Mutating a minibinder against a Bacillota resolvase

The target was a resolvase from Bacillota, or possibly one domain of it. Its site comprised short strands, the loops around them and an adjacent helical stretch.

Target sequence: MTTEELYELQEDGNLGYACVYKKGDNGIHTDYMFPMTAENIANFIGKNAYTADKIIMTDMCDRLICESIYGGFIMTCPNQKLCRDIIPHLAPIQQGEKEPKDFPVATREEMEALWHSEEEAVMQAEFRML

Starting binder, 90 residues: MKRYKDLSPEEKKELKKKIKEALEIYYKRLAKKYDEEERKELKEIFDIAINGLENAKTLEEAKKILEEVNERLSNFGVYLGGGFFYAFIR

Backbone model:
């Protein structure tokens, strides 16, 4: 993603992590970041659950938002309203009636690189003021 | 990848067995978080799901079973998708 797109992902204030544990990787996971809306969660599960042992989604404070296991057969979402909001987006995908929609997804590495470059820019600006 | 309708009778039996085992294991994990009255409700819901999916002959029957149990399961923050069946459609 471009730097501008990474900033746009953060604007909604609902950014979270999706940790994908691929089959056969013995607890090795790949981390993605996107706003944790019901539609985004549903599309992400629809795209990724078949090839994963599990997907764990958290907010920025490591609180559980959603978990998908058994190829997407079981979803746990402690927030009951969010759980109910996810279902209309997810069920048609899992039933083969609709394809998952593409949406902006960052890797954790991309987002951390952006944060690191921001820290460097701030340090340079502070140094020049001295 | 095979679709559910293209599975042999033996493959369908094995898929249903895996679904039953997954639901039984997950129920035990989930029930630990709730009191005795809530565990009884969860047990009833999971029994409906296990028996209904075991006896379902078509995808439409399985879908209706899941829709019924998911209305009650949402109160526990749980949703049972058809993903296990649909994993073979690809």
């Amino acid at each position: 993603m471009t730097t501008e797109e990474l900033y746009e992902l953060q604007e909604d204030g609902n950014l979270g992590y999706a940790c994908v544990y691929k089959k056969g990787d013995n607890g090795i996971h790949t981390d993605y970041m996107f706003p944790m809306t019901a539609e985004n969660i549903a599309n992400f599960i629809g795209k990724n659950a078949y090839t994963a042992d599990k997907i764990i989604m958290t907010d920025m404070c490591d609180r559980l938002i959603c978990e998908s296991i058994y190829g997407g057969f079981i979803m746990t979402c402690p927030n009951q309203k969010l759980c109910r909001d996810i279902i209309p987006h997810l069920a048609p995908i899992q039933q083969g009636e609709k394809e998952p929609k593409d949406f902006p997804v960052a890797t954790r590495e991309e987002m951390e690189a952006l944060w690191h470059s921001e820290e460097e820019a701030v340090m340079q600006a502070e140094f020049r003021m001295l | 990848m095979k679709r559910y309708k293209d599975l042999s009778p033996e493959e369908k039996k094995e898929l249903k067995k895996k679904i039953k085992e997954a639901l039984e294991i997950y129920y035990k994990r989930l029930a630990k978080k709730y009191d005795e009255e809530e565990r009884k409700e969860l047990k009833e819901i999971f029994d409906i799901a296990i028996n209904g999916l075991e006896n379902a002959k078509t995808l439409e029957e399985a879908k209706k079973i899941l829709e019924e149990v998911n209305e009650r399961l949402s109160n526990f923050g749980v949703y049972l998708g058809g993903g296990f069946f649909y994993a073979f459609i690809r």

All structures and changes in binding described here came from computational prediction, and none was measured. In the starting model, binder G77, Y79 and G81 paired backbone to backbone with target C77, M75 and F73, while the binder's first helix lay over target I69, Y70, F73 and I74. Each mutant was made from, and compared with, the best design so far, called the reference. Mutations always refer to the binder.

The first mutation, F84L, replaced a phenylalanine in the fourth helix that rested on target F73. The calculation favored it, and this mutant became the reference. L84 only grazed target Y70 and G71, but binder L80 now reached target F73, while binder K63 lost its salt bridge to target E97. The smaller side chain may have let its neighbor settle against the target's ring.

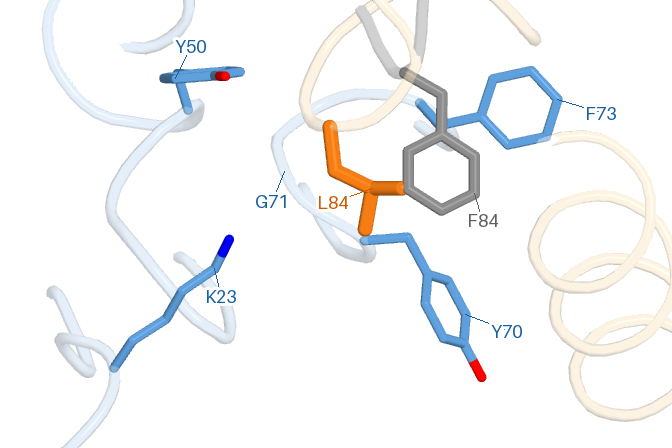
F84L with target Y50, Y70, G71 and F73, the old side chain in gray, the new in orange and target residues in blue. Each close-up shows one of several predicted models, with close polar atoms joined by dashes; the text goes by what most predictions agree on, which may be fewer bonds.

With L84 carried forward, G83A added a methyl group to a loop glycine that lightly touched target Y50, Y70 through F73, and Q94. It was strongly disfavored. A83 brushed only target G71 and G72, and binder Y26 lost its hydrogen bond to target T76. Alanine restricts a turn more than glycine does, but the contacts did not explain so large an effect.

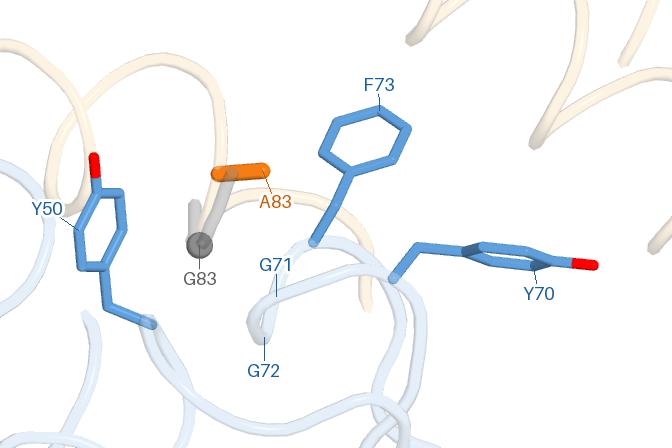
G83A beside target Y50, Y70, G71, G72 and F73.

L30A shortened a first-helix leucine that had no lasting contact with the target. The calculation disfavored the change. Alanine made no contact either, but nearby binder Y26 traded its hydrogen bond with target T76 for simple packing, so the leucine may have helped position that tyrosine.

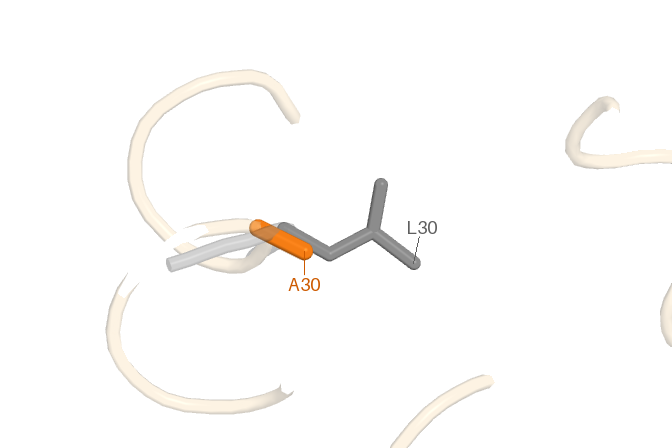
L30A, with no target residue near enough to draw.

Y79F removed the hydroxyl from the strand tyrosine that lay against target M75, I87 and L90. This mutant was disfavored. Phenylalanine kept the backbone pairing and the packing, and even reached target A91, so the contacts offered no clear reason. Perhaps a polar tip suited the rim of this hydrophobic patch.

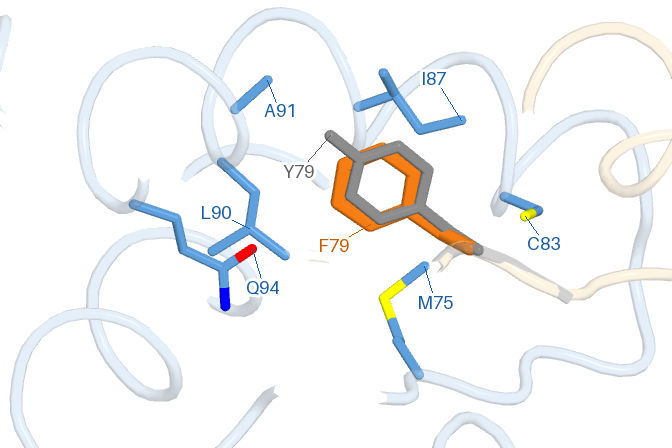
Y79F among target M75, I87, L90 and A91.

G82N and G83A together replaced adjacent loop glycines, the first of which hydrogen-bonded through its backbone to target Q94. The pair was disfavored by the calculation. The binder shifted, with N82 against target I87 and A91 and the A83 backbone paired with target F73. Binder Y26 lost its contact with target I69 and its hydrogen bond to T76, suggesting that the loop's new contacts came at the first helix's expense.

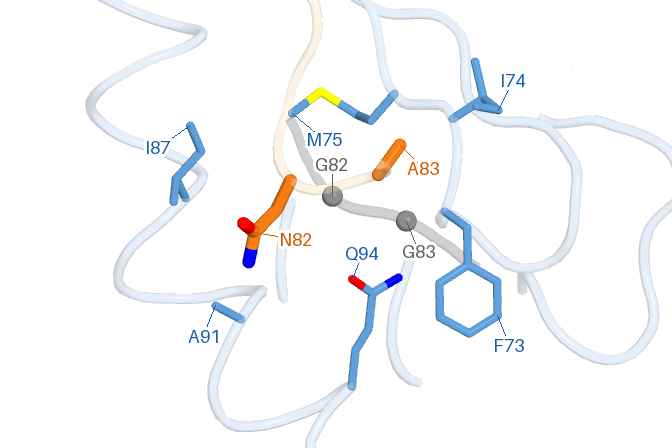
G82N and G83A near target F73, I87, A91 and Q94, with the old binder superposed on the new pose.

In the fourth helix, F85W enlarged a residue with no consistent target contact. The calculation disfavored it heavily. Tryptophan reached target Q95, but binder R29 lost its salt bridge to target E67 and binder L80 left target F73. Accommodating the larger ring may have disturbed the rest of the interface.

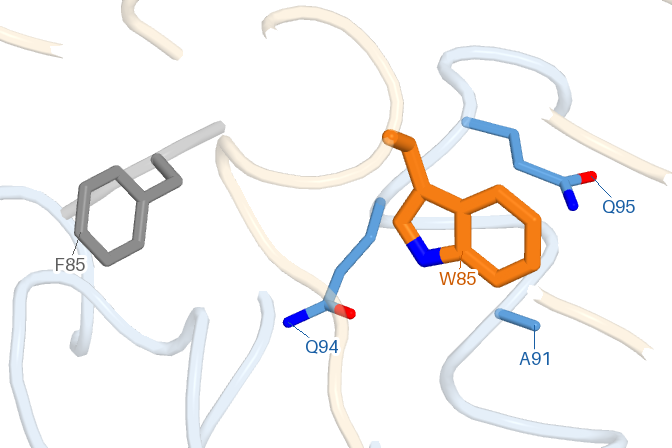
F85W near target A91, Q94 and Q95, with the old binder superposed on the new pose.

Y79L put a branched aliphatic side chain where the tyrosine had covered target M75, I87 and L90. It was disfavored. Leucine preserved the backbone pairing and touched target C83 and I87, but no longer packed against M75 or L90, probably because it was too short to span the patch.

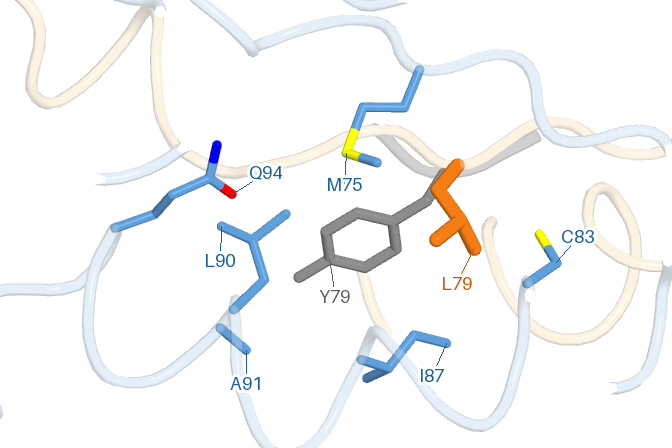
Y79L among target M75, C83, I87 and L90.

V78Y changed the preceding strand residue, a valine that only skimmed target I74, M75 and C83. The result was strongly disfavored. The tyrosine lay against target T76, the binder moved, and its L80 lost target F73. There was apparently too little room for a ring in the original pose.

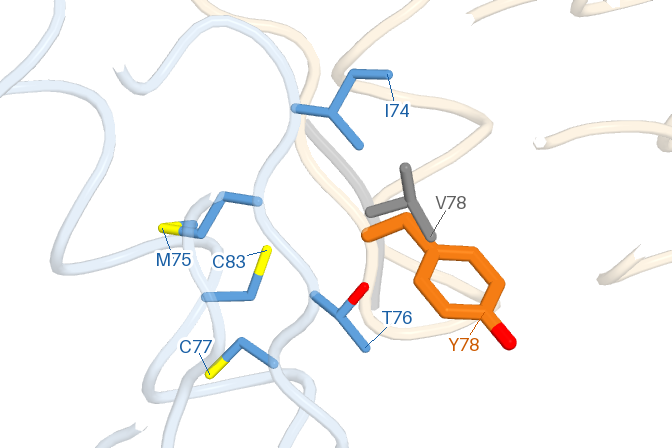
V78Y alongside target I74, M75, T76 and C77.

R29H replaced the first-helix arginine that formed a salt bridge with target E67. The calculation disfavored histidine, which found no steady partner on the target, and the hydrogen bond from binder Y26 to target T76 also disappeared. Being shorter and mostly uncharged, histidine was presumably a poor match for the glutamate.

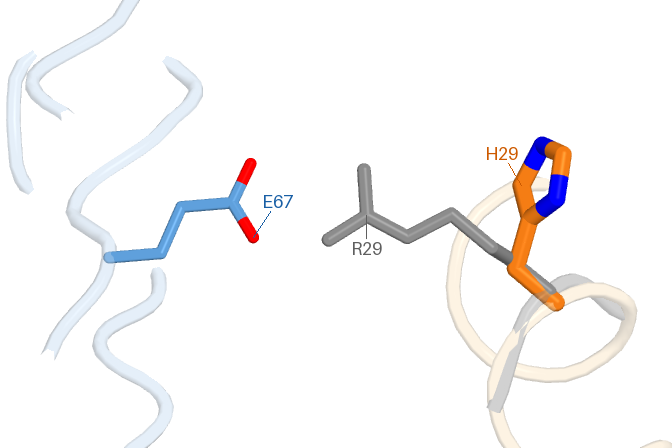
R29H opposite target E67.

Y79F and G82N were next combined, altering the tyrosine on target M75, I87 and L90 and the glycine bonded to target Q94. This combination was strongly disfavored. Both backbone hydrogen bonds survived, but F79 lost target L90 and binder R29 lost target E67. Since Y79F alone had cost less, the asparagine seemed to add to the penalty here.

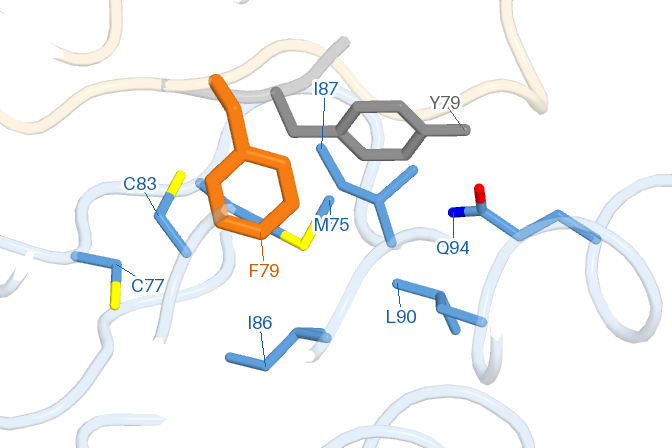
Y79F in the double mutant, with target M75, I87, L90 and Q94.

A22Q lengthened a first-helix alanine that sat against target Y70. The calculation disfavored it by a wide margin. Glutamine still touched that ring, as binder K18 and I19 now did, but binder Y26 lost target I69 and binder L80 lost target F73. A small residue probably allowed the helix to seat more closely.

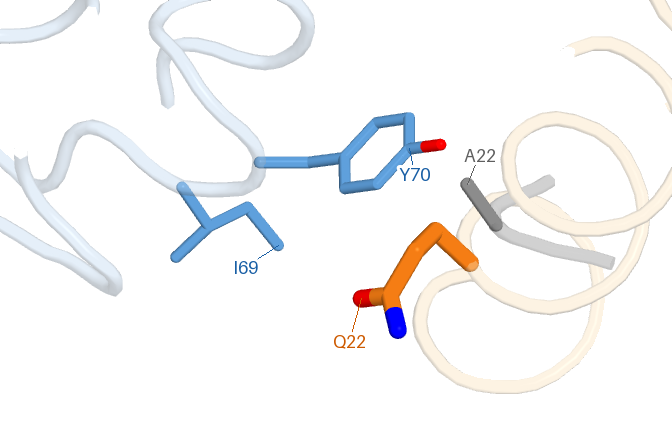
A22Q beside target I69 and Y70.

L30A with G82N changed the leucine outside the interface and the glycine whose backbone bonded to target Q94. The mutant was strongly disfavored, more so than L30A alone. N82 lost that bond and merely brushed target Q94 and Q95, while binder Y26 left target I69. Again, the asparagine appeared to carry a cost of its own.

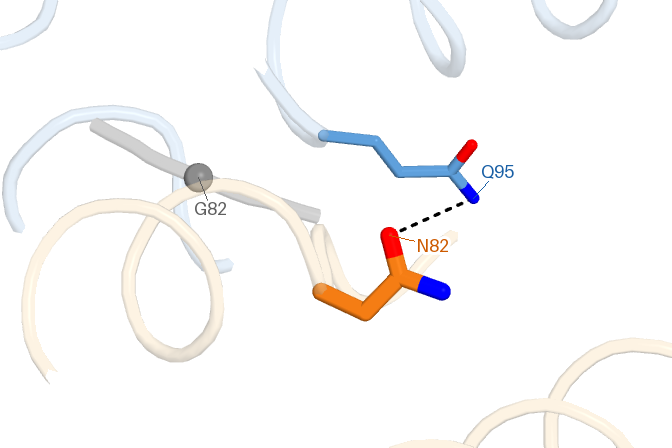
G82N near target Q95, with the old binder superposed on the new pose.

L80Y and Y86F altered the strand leucine on target F73 and I74 and the fourth-helix tyrosine on target Y50 and Q94. Together they were heavily disfavored. Y80 retained only target I74, F86 moved to target Q95, and binder L23 lost target F73. Poorer burial of F73 was a plausible cause, though neither mutation could be singled out.

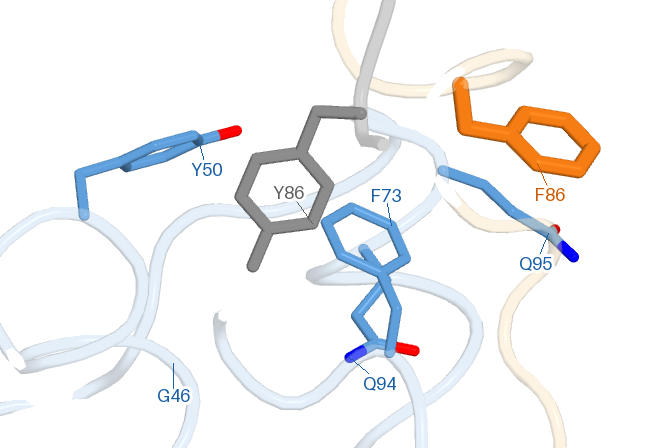
Y86F with target Y50, F73, Q94 and Q95.

N75P and Y79R replaced a third-helix asparagine, whose backbone bonded to target Q80, and the tyrosine on target M75, I87 and L90. The calculation strongly disfavored the pair and could not place the binder reliably. Proline can distort a helix, and arginine would bring charge to a hydrophobic patch, so either might have been responsible.

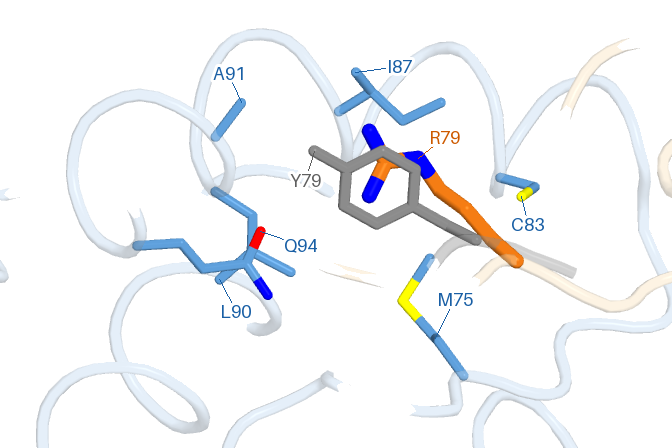
Y79R with target M75, I87, L90 and A91.

L23V and Y26N shrank two first-helix residues: the leucine on target F73, and the tyrosine that covered target I69 and I74 and hydrogen-bonded to T76. This mutant was also strongly disfavored. V23 scarcely reached target F73 and I74, and N26 kept only I74. The lost hydrophobic coverage likely mattered, although each mutation's share was unknown.

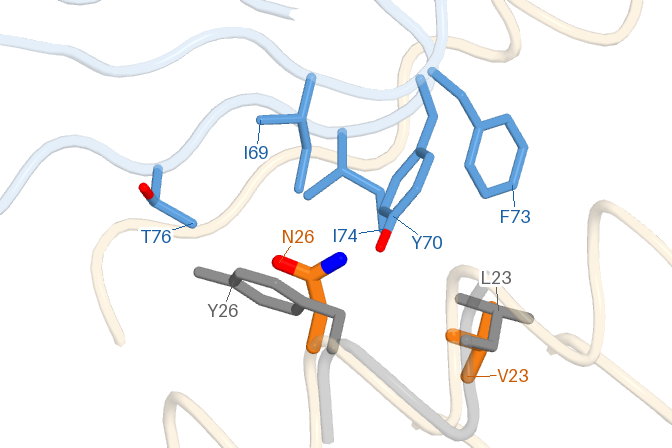
L23V and Y26N facing target I69, F73, I74 and T76.

G81Q and G82N gave side chains to the glycines whose backbones bonded to target F73 and Q94, respectively. The calculation disfavored them. Q81 kept the pairing, packed extensively and hydrogen-bonded to target S68, Q94 and the backbone of G72 and I74. However, N82 lost its bond to target Q94, binder Y26 its bond to target T76, and binder L80 its contact with target I74. Those losses, or the price of burying a polar group, may have outweighed the gains.

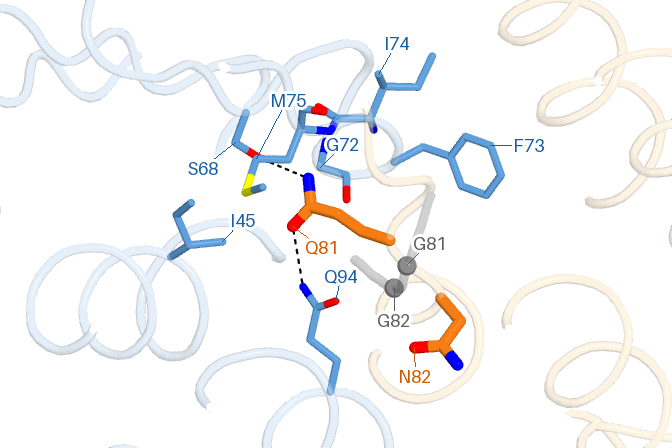
G81Q and G82N among target S68, G72, F73, I74 and Q94.

Y79W placed a larger ring where tyrosine met target M75, I87 and L90. It was disfavored. Tryptophan held the backbone pairing and target M75 and I87, but exchanged L90 for A91. Taken with the phenylalanine and leucine mutants, this suggested that tyrosine's shape and hydroxyl mattered more than hydrophobic bulk.

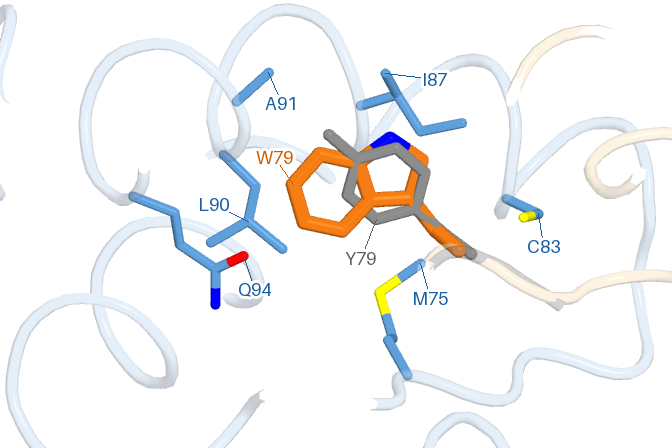
Y79W among target M75, I87, L90 and A91.

G82R introduced a long, charged side chain at the loop glycine bonded to target Q94. The calculation disfavored it sharply, and no trustworthy arrangement of the complex emerged. With no contacts to interpret, crowding or strain in the turn remained only a guess.

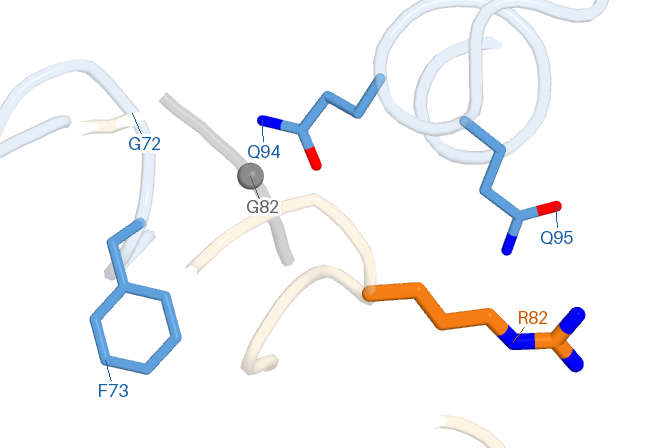
G82R near target G72, F73, Q94 and Q95, with the mutant superposed on the earlier design's pose.

S74V and G83A changed a third-helix serine, which in the reference only grazed target Q80 and R84, and the loop glycine near target Y70 through F73. The calculation favored this mutant, and it became the reference. V74 lay against target R84, to which binder N75 now hydrogen-bonded, while A83 brushed target Q95 and binder L80 left target F73. Valine plausibly suited the aliphatic stem of the arginine. Because G83A alone had been strongly disfavored, the gain probably came from V74, either by itself or together with A83.

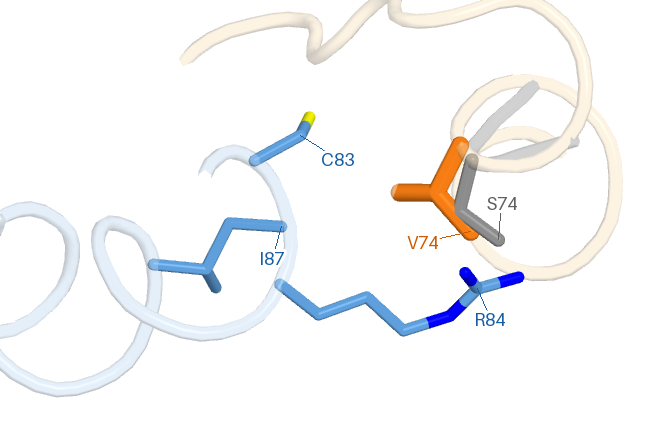
S74V beside target C83, R84 and I87.

That mutant, carrying S74V, G83A and F84L, was the best design overall. It was strongly favored over the start, and its interface was predicted with confidence.

Final sequence: MKRYKDLSPEEKKELKKKIKEALEIYYKRLAKKYDEEERKELKEIFDIAINGLENAKTLEEAKKILEEVNERLVNFGVYLGGALFYAFIR

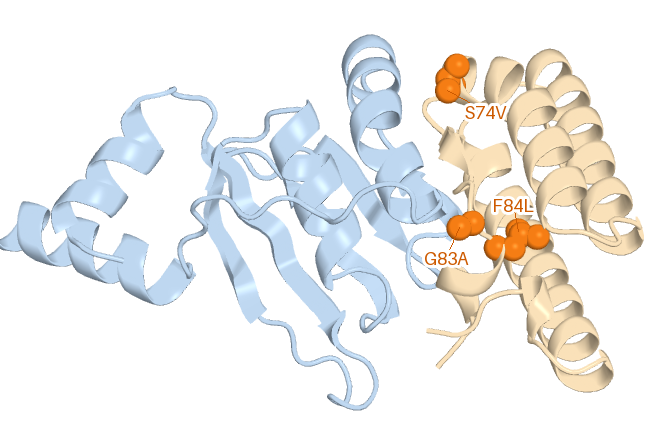
The final complex, with the target in pale blue, the binder in pale orange and the side chains of V74, A83 and L84 as orange spheres.

The predictions favored a binder that paired its backbone at G77, Y79 and G81 with target C77, M75 and F73, then covered the hydrophobic surface on both sides. On one side, tyrosine at binder position 79 suited target M75, I87 and L90 better than any replacement tried. On the other, binder I19, L23, Y26 and L80 covered target F73, I74 and I69, with a small residue at 22 against target Y70 and arginine at 29 reaching target E67. Leucine was preferred at binder positions 30 and 84, and valine at 74, in the company of A83, fitted against target R84.

The calculation argued against extra bulk at binder positions 22, 78 and 85, against trimming the first helix's hydrophobic face, and against A83 without V74. Every mutant that replaced binder G81 or G82 was also disfavored. New contacts alone were a poor guide to predicted binding, since several mutants gained them while loosening the fit elsewhere.